Mutating an antibody Fv against a ferric siderophore reductase

The target was an NADPH-dependent ferric siderophore reductase from Betaproteobacteria: MIPTGFDWHLLIGDDTALPAIARRLEELPAGTRAAAVIEVADPSARIEFTTRAELHLVWCYRNETGYRGEPLLQAVREIYLPEDGEGYVWAAGESATMRAVRYHLCTERGVDKSRIRAASYWKQGAVAVHENLDD

The starting binder was this antibody Fv: VH: QVQLQQPGADLVRPGVSVKLSCKASGYTSTSSYFNWVKQRPGQGLEWIGMIRPALGYIRLSQKFKDKATLTVDKSSSTAYMQLSSPTSEDSAVYYCARNKGKRRLMDYWGQGTLVTVSA VL: DIVLTQSPASLTVSLGQRATISCRASKSVSSFGTNYLEWYQQKPGQPPKLLIYRASKLQSGIPARFSGSGSRTDFTLTINPVEADDVATYYCQQNLEPPHTFGGGTKLEIK

The predicted pose of the binder on its target:
């Protein structure tokens, strides 16, 4: 369920959040201004969205070093936010990345904490555990 | 008043990297970017990339990712662009440009550095 | 990358007349209702100078005879009336998404 009554929506996520982003975009009323910033593995993973909103869609792609979340955060730092109207931010993906996104938007961009939901869908922890066992 | 100072010309041998400078004076905003723009003789403008000194944030056009390296020296308010392995295709005027406020506009431009890569 | 296509490539007008320059984007340059499209003027031997930002807002110090209009993908720079000082090449640029691409330019000449 998306909050109602907002003039604009910013949707942020990785491929684990694609179904939720698609559903939210389908439910937005006509006349809503929206942007979506989405990190996927490569351009072949893009999908088309059905929406009545005026949508600014930004795709970003994982870097070759396996540094997941860095392209997403970089794109979020670059997105313009509206100067007027009431807005809502929804974000979901990797735990550390979502904390960084929330920190940036709230602390550096001034998004009210009551106007953002950032959810951790997964956590990149298993790789670090394997590396510690080798040393 | 913001001013961007660039050397007027640089003659470069093929394959010898060159580092172009852009010194800013009279400037105060920490959210400002240095932008770099290429213009070949008789041609249009081509955006190379930008760097935000406060965060070290860099964005490059994909075309230039293996050609240009952007850095900044915050103590001297000087941005640099290094061109690696120059060829005749790199002969051009290179401008730096900055925004005055927090918007990513190019309000202020340097006079440009003419790079000539000798045959 | 967002491609900006300017037309015409060159334009000759009489002093005192209207000049109209078009810029078309391959993708909308609008986000949240704001159009991130700029116009620049470049005279020979000089760096570009910002004229119009966000499609229609006049930069400080630019004469009111310059104006911009359009939205999303289709934009126009209008110079009315054209003066001798306006002989230059004009470029549109988008700064919504990196790379912040330029149009190919339009040369304005006085007849």
């Amino acid at each position: 369920m998306i909050p109602t009554g907002f003039d604009w929506h910013l949707l942020i996520g990785d491929d684990t959040a694609l179904p939720a982003i698609a559903r939210r975009l389908e439910e937005l009323p006509a006349g809503t201004r929206a942007a979506a910033v989405i990190e996927v593995a490569d351009p072949s993973a893009r999908i088309e969205f059905t929406t009545r909103a005026e949508l600014h869609l930004v795709w970003c792609y994982r870097n070759e070093t396996g540094y997941r979340g860095e392209p997403l955060l970089q794109a979020v730092r670059e997105i313009y936010l509206p100067e007027d109207g009431e807005g809502y931010v929804w974000a979901a993906g990797e735990s550390a990345t979502m904390r960084a996104v929330r920190y940036h938007l709230c602390t550096e961009r001034g998004v009210d904490k009551s106007r953002i939901r950032a959810a951790s869908y997964w956590k990149q922890g298993a790789v670090a555990v394997h590396e510690n066992l080798d040393d | 008043q913001v001013q961007l100072q660039q050397p007027g010309a640089d003659l470069v041998r093929p394959g010898v990297s060159v580092k172009l400078s852009c010194k800013a004076s009279g400037y105060t905003s920490t959210s400002s970017y240095f932008n770099w723009v290429k213009q070949r003789p008789g041609q249009g403008l081509e955006w190379i990339g930008m760097i935000r000194p406060a965060l070290g944030y860099i964005r490059l056009s994909q075309k230039f990712k293996d050609k240009a390296t952007l850095t900044v020296d915050k103590s001297s308010s000087t941005a640099y662009m290094q061109l690696s392995s120059p060829t005749s295709e790199d002969s051009a005027v290179y401008y730096c440009a900055r925004n005055k406020g927090k918007r990513r506009l190019m309000d202020y431009w340097g006079q440009g550095t003419l790079v000539t890569v000798s045959a | 990358d967002i491609v900006l296509t300017q037309s015409p490539a060159s334009l000759t007008v009489s002093l005192g007349q209207r000049a109209t320059i078009s810029c078309r984007a391959s993708k909308s340059v609008s986000s949240f209702g704001t159009n991130y499209l700029e116009w620049y003027q470049q005279k020979p031997g000089q760096p570009p100078k910002l004229l119009i930002y966000r499609a229609s807002k006049l930069q400080s110090g630019i004469p009111a005879r310059f104006s911009g209009s359009g939205s999303r993908t289709d934009f126009t720079l209008t110079i009315n009336p054209v003066e001798a000082d306006d002989v230059a090449t004009y470029y549109c640029q988008q700064n919504l998404e990196p790379p912040h691409t330029f149009g190919g330019g339009t040369k304005l000449e006085i007849k």

The site ran from helical residues Gln74, Arg77, Glu78 and Glu108, across a loop bearing Tyr80, Pro82 and Glu83, to strands carrying Trp8, Ala35, Glu54 and His56. Target residues take no prefix here, while H: and L: mark the binder's heavy and light chains, each numbered sequentially. Every structure, and every gain, loss or tie in binding, was computed rather than measured.

Let's begin with H:Tyr57 to Leu and H:Arg59 to His. What happened to predicted binding was that it fell sharply. Both original residues had held Glu78, the tyrosine by a hydrogen bond and the arginine by a salt bridge. The variant could not be placed reliably, so losing that grip was only a likely explanation.

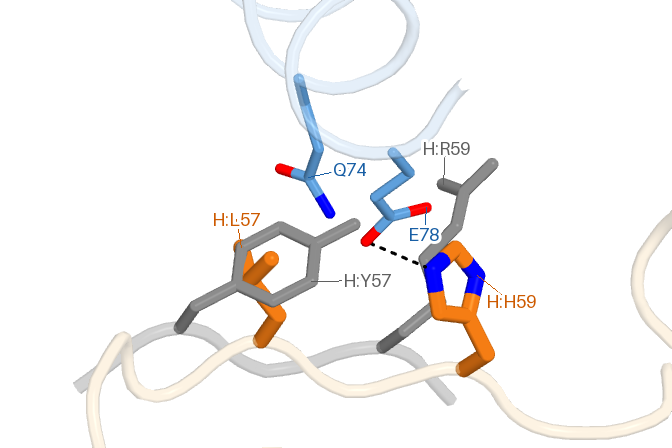
H:Tyr57 to Leu and H:Arg59 to His beside Gln74 and Glu78, with old side chains gray, new ones orange and target residues blue. Throughout, dashed lines are the polar contacts of just the one model drawn; the text goes by what most predictions agree on, which may be fewer bonds.

When H:Gly101 to Ile, H:Arg104 to His and L:Ser31 to Ala were applied, modelled binding dropped steeply. The glycine had made no steady contact, but the arginine had hydrogen-bonded to the Glu78 backbone and the serine to His56. Without a trustworthy structure, the blame could not be divided.

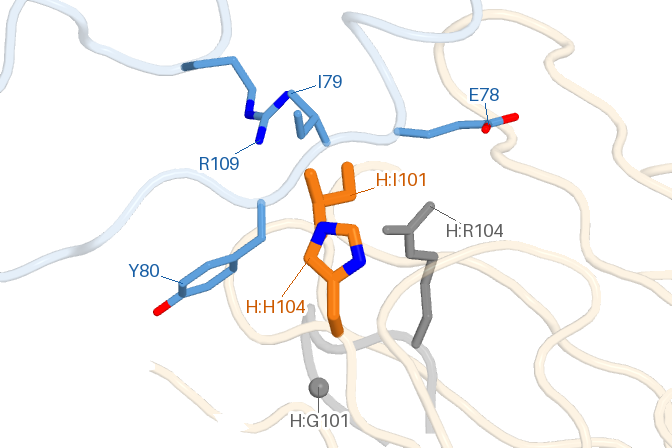
H:Arg104 to His and H:Gly101 to Ile near Glu78, Ile79, Tyr80 and Arg109.

The variant with H:Tyr57 to Leu, H:Arg59 to Ser and L:Ser31 to Ile was expected to bind far less tightly than the current lead, still the starting design. No dependable pose emerged. Again, the acidic Glu78 had probably been deprived of two polar partners.

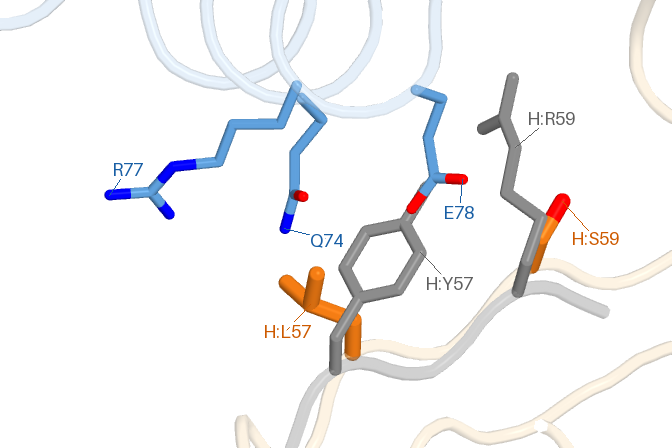
H:Tyr57 to Leu and H:Arg59 to Ser near Gln74, Arg77 and Glu78.

With H:Ser32 to Tyr and L:Ser30 to Leu, predicted binding went up, and this became the current lead. The tyrosine made no lasting contact. The leucine lay against Glu54, where serine had formed a hydrogen bond. Glu54 also gained a hydrogen bond from the L:Gly33 backbone and lost its salt bridge to L:Arg72. That rearrangement may have helped, though neither mutation was tested alone.

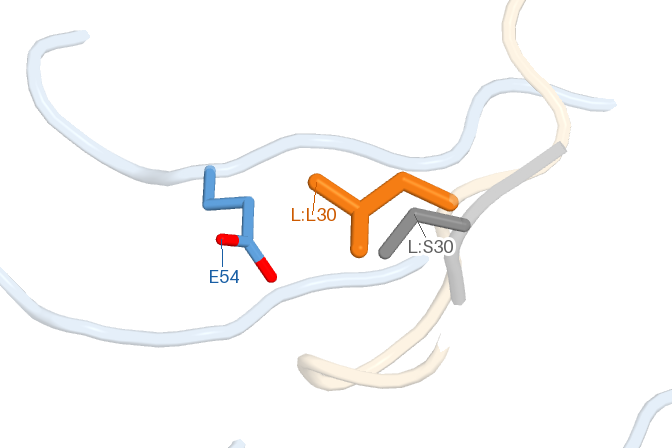
L:Ser30 to Leu beside Glu54.

Once H:Arg104 to His and L:Tyr36 to Val were introduced, computed binding fell a long way. Valine still touched Tyr80, but histidine only grazed Glu78 and Ile79, perhaps being too short to replace the arginine's hydrogen bond to the target backbone. The L:Asn95 backbone also lost its bond to Tyr80.

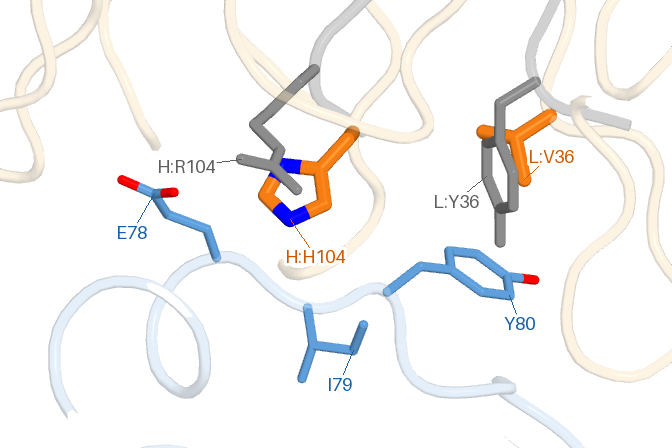
H:Arg104 to His and L:Tyr36 to Val with Glu78, Ile79 and Tyr80.

The variant combining H:Leu55 to Phe, L:Tyr36 to Leu and L:Asn95 to Ser was predicted to bind more tightly than the current lead, and all three mutations were kept. Where H:Leu55 had scarcely reached Glu108, phenylalanine rested against Arg77, His104 and Glu108. L:Leu36 maintained contact with Tyr80, and L:Arg72 regained its salt bridge. These gains plausibly outweighed losing the asparagine's hydrogen bonds to Tyr80.

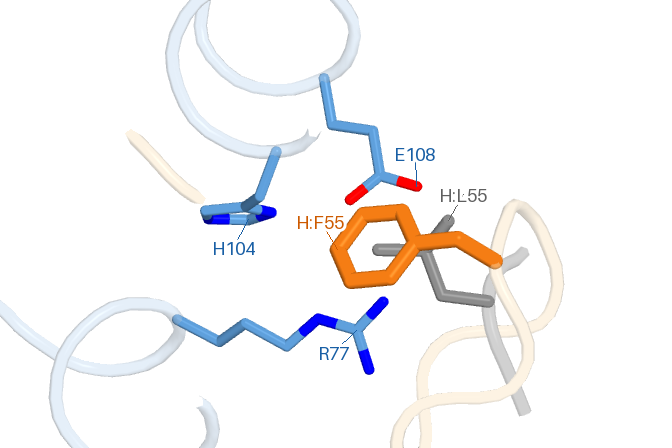
H:Leu55 to Phe with the target's Arg77, His104 and Glu108.

What H:Arg59 to Leu and L:Phe32 to Trp did to predicted binding was lower it greatly. Tryptophan reached further, to His9 and Leu10, and added hydrogen bonds. But leucine could not form the salt bridge to Glu78, and H:Tyr57 let go of that residue too. The extra contacts apparently could not compensate, or the larger ring carried its own cost.

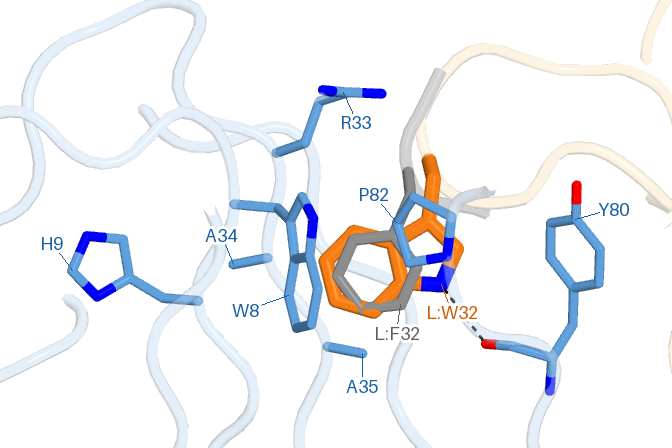
L:Phe32 to Trp among Trp8, His9, Arg33, Ala35, Tyr80 and Pro82.

When H:Tyr57 to Leu and L:Leu36 to Phe were applied, binding was predicted to decline steeply. Lacking a hydroxyl, H:Leu57 touched Glu78 without hydrogen-bonding to it, and it no longer reached Arg77. Phenylalanine still met Tyr80, but H:Arg104 and L:Thr34 came away from that ring, so either mutation could have hurt.

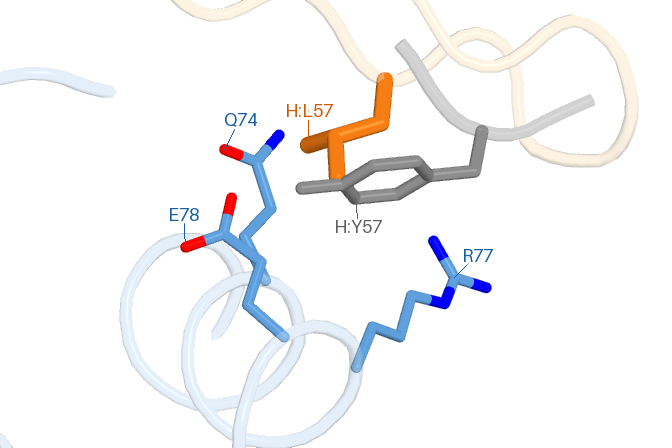
H:Tyr57 to Leu beside Gln74, Arg77 and Glu78.

The variant carrying H:Tyr33 to Phe and L:Ser31 to Ala was expected to bind more tightly than the current lead, and replaced it. The heavy-chain ring lost only a faint contact with Arg77, while alanine stayed against His56 without the serine's hydrogen bond. Those local changes did not explain the gain. It may have come indirectly, as H:Arg104 bonded to the Arg77 backbone, L:Phe32 reached Leu81 and L:Arg54 met Tyr80.

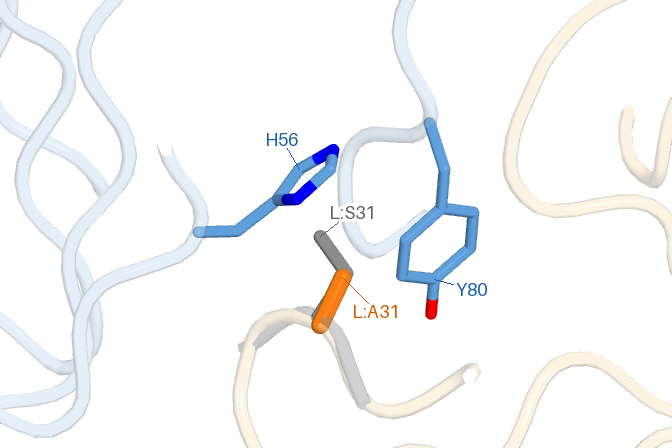
L:Ser31 to Ala with His56 and Tyr80.

With H:Lys102 to Ser, L:Leu30 to Pro and L:Thr34 to Asn, modelled binding went far down. Asparagine gained a hydrogen bond to Tyr80, and serine brushed the same loop. However, proline gave up the contact with Glu54, and H:Arg104 lost its bond to Arg77. The rigid proline may have distorted the first light-chain loop.

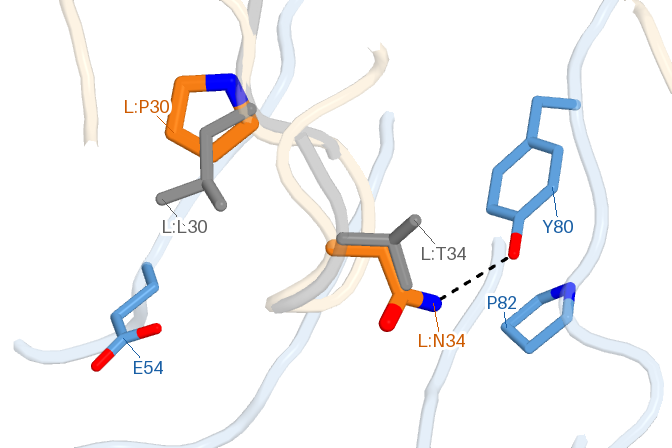
L:Thr34 to Asn and L:Leu30 to Pro with Glu54, Tyr80 and Pro82.

When H:Phe55 to Tyr, H:Ile58 to Asn and L:Leu30 to Ser were made, predicted binding stayed about flat, and the current lead stood. Tyrosine preserved an aromatic contact with Glu108, and H:Asn58 kept a bond to Gln74 that used only its backbone. Serine did not retain the packing against Glu54, suggesting that the leucine was not essential.

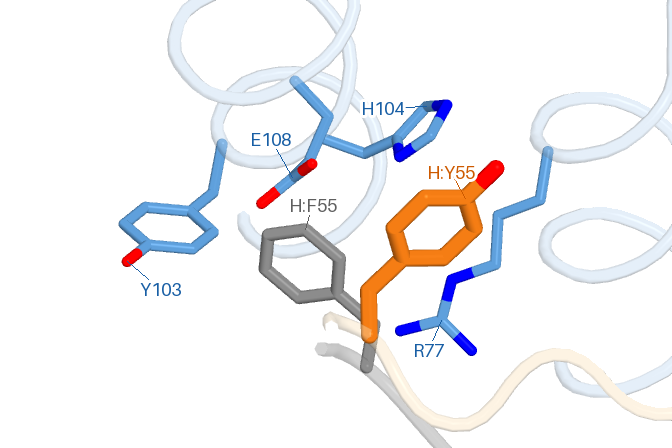
H:Phe55 to Tyr with the target's Arg77, Tyr103, His104 and Glu108.

The variant with L:Gly33 to Lys and L:Pro98 to Tyr was expected to bind about as well as the current lead, and was not carried forward. Lysine reached Arg33 and bonded to the Gly31 backbone, in place of the glycine's bond to Glu54. Tyrosine, like proline, leaned on Glu78. With H:Ile58 and H:Arg104 losing hydrogen bonds, gains and losses seemed to cancel.

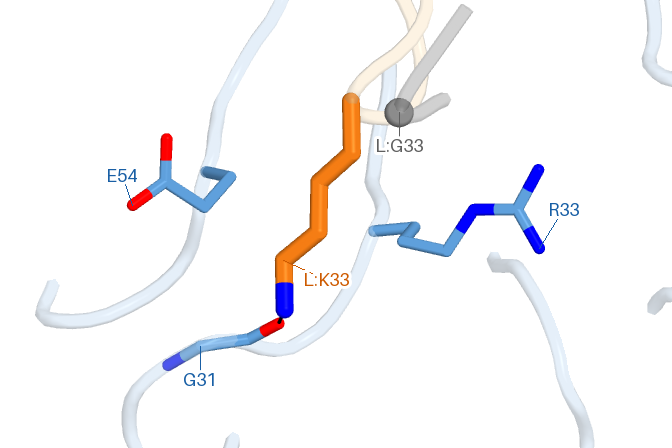
L:Gly33 to Lys beside the target's Gly31, Arg33 and Glu54.

What happened with H:Phe55 to Lys, L:Ala31 to Glu and L:Leu36 to Phe was that computed binding plunged. There was no reliable pose to inspect. Possible causes included removing the ring at Glu108, placing an acid near Glu54 and His56, and crowding Tyr80.

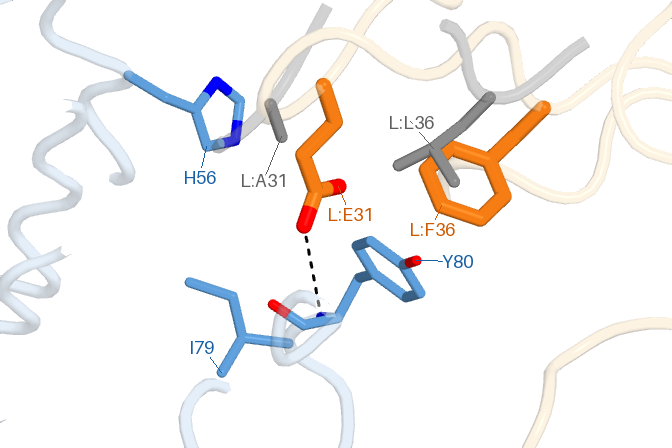
L:Ala31 to Glu and L:Leu36 to Phe with His56, Ile79 and Tyr80.

When H:Tyr57 to His, H:Arg104 to Ser and L:Leu36 to Gly were applied, predicted binding fell heavily, and the complex could not be modelled with confidence. All three side chains had shrunk, presumably weakening the hold on Arg77, Glu78 and Tyr80 together.

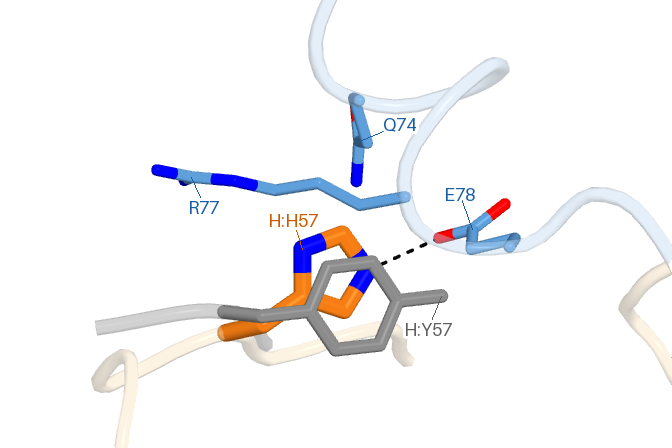
H:Tyr57 to His beside Gln74, Arg77 and Glu78.

The variant with H:Arg103 to Tyr, L:Phe32 to Ile and L:Leu96 to Val was predicted to bind much less tightly than the current lead. Tyrosine gained a hydrogen bond to Glu83, and valine stayed on His56. Isoleucine, however, lost the phenylalanine's contacts with Arg33, Ala34, Tyr80 and Leu81, suggesting that this patch needed a broad, flat ring.

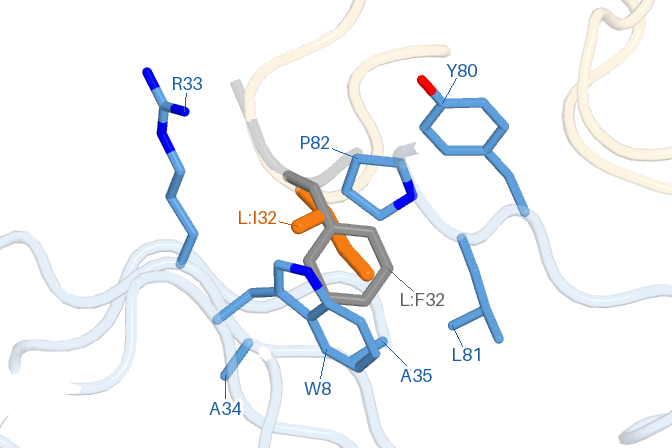
L:Phe32 to Ile among Trp8, Arg33, Ala34, Ala35, Tyr80, Leu81 and Pro82.

With H:Tyr57 to Asp and L:Phe32 to Gly, expected binding went down drastically, leaving no credible pose. Aspartate probably repelled Glu78, while glycine offered no side chain to cover Trp8 and Pro82.

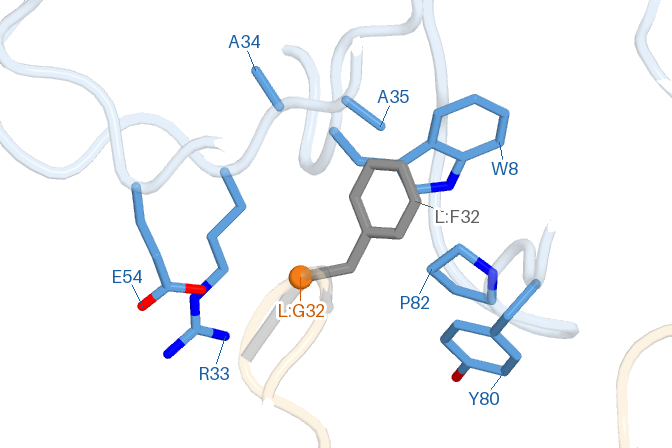
L:Phe32 to Gly, laid onto the earlier design's pose, near Trp8, Arg33, Ala35, Tyr80 and Pro82.

The best design overall therefore combined H:Ser32 to Tyr, H:Tyr33 to Phe, H:Leu55 to Phe, L:Ser30 to Leu, L:Ser31 to Ala, L:Tyr36 to Leu and L:Asn95 to Ser. It had a confidently modelled interface and was predicted to bind far better than the start.

Its sequence was: VH: QVQLQQPGADLVRPGVSVKLSCKASGYTSTSYFFNWVKQRPGQGLEWIGMIRPAFGYIRLSQKFKDKATLTVDKSSSTAYMQLSSPTSEDSAVYYCARNKGKRRLMDYWGQGTLVTVSA VL: DIVLTQSPASLTVSLGQRATISCRASKSVLAFGTNLLEWYQQKPGQPPKLLIYRASKLQSGIPARFSGSGSRTDFTLTINPVEADDVATYYCQQSLEPPHTFGGGTKLEIK

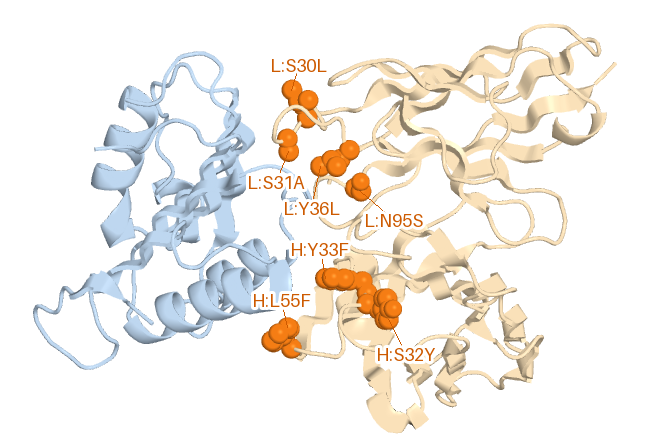
The final complex, with the target pale blue, the binder pale orange and side chains that differ from the start as orange spheres.

So what did this target want? The predictions favored hydrogen-bond donors and positive charge at the helix: H:Tyr57 and H:Arg59 for Glu78, and the long H:Arg104 for the nearby backbone. They also favored L:Phe32 spanning the patch between Trp8 and Pro82. Every variant that replaced any of these was predicted to bind far worse, although each carried other mutations too.

Around that core, the predictions favored phenylalanine or tyrosine at H:55 against Glu108, a small residue at L:31 against His56, and leucine at L:36 against Tyr80. H:58, L:33 and L:98 appeared more forgiving. The predictions argued against proline at L:30, acids facing the target's glutamates, and giving up the polar hold on Glu78 for extra contacts elsewhere.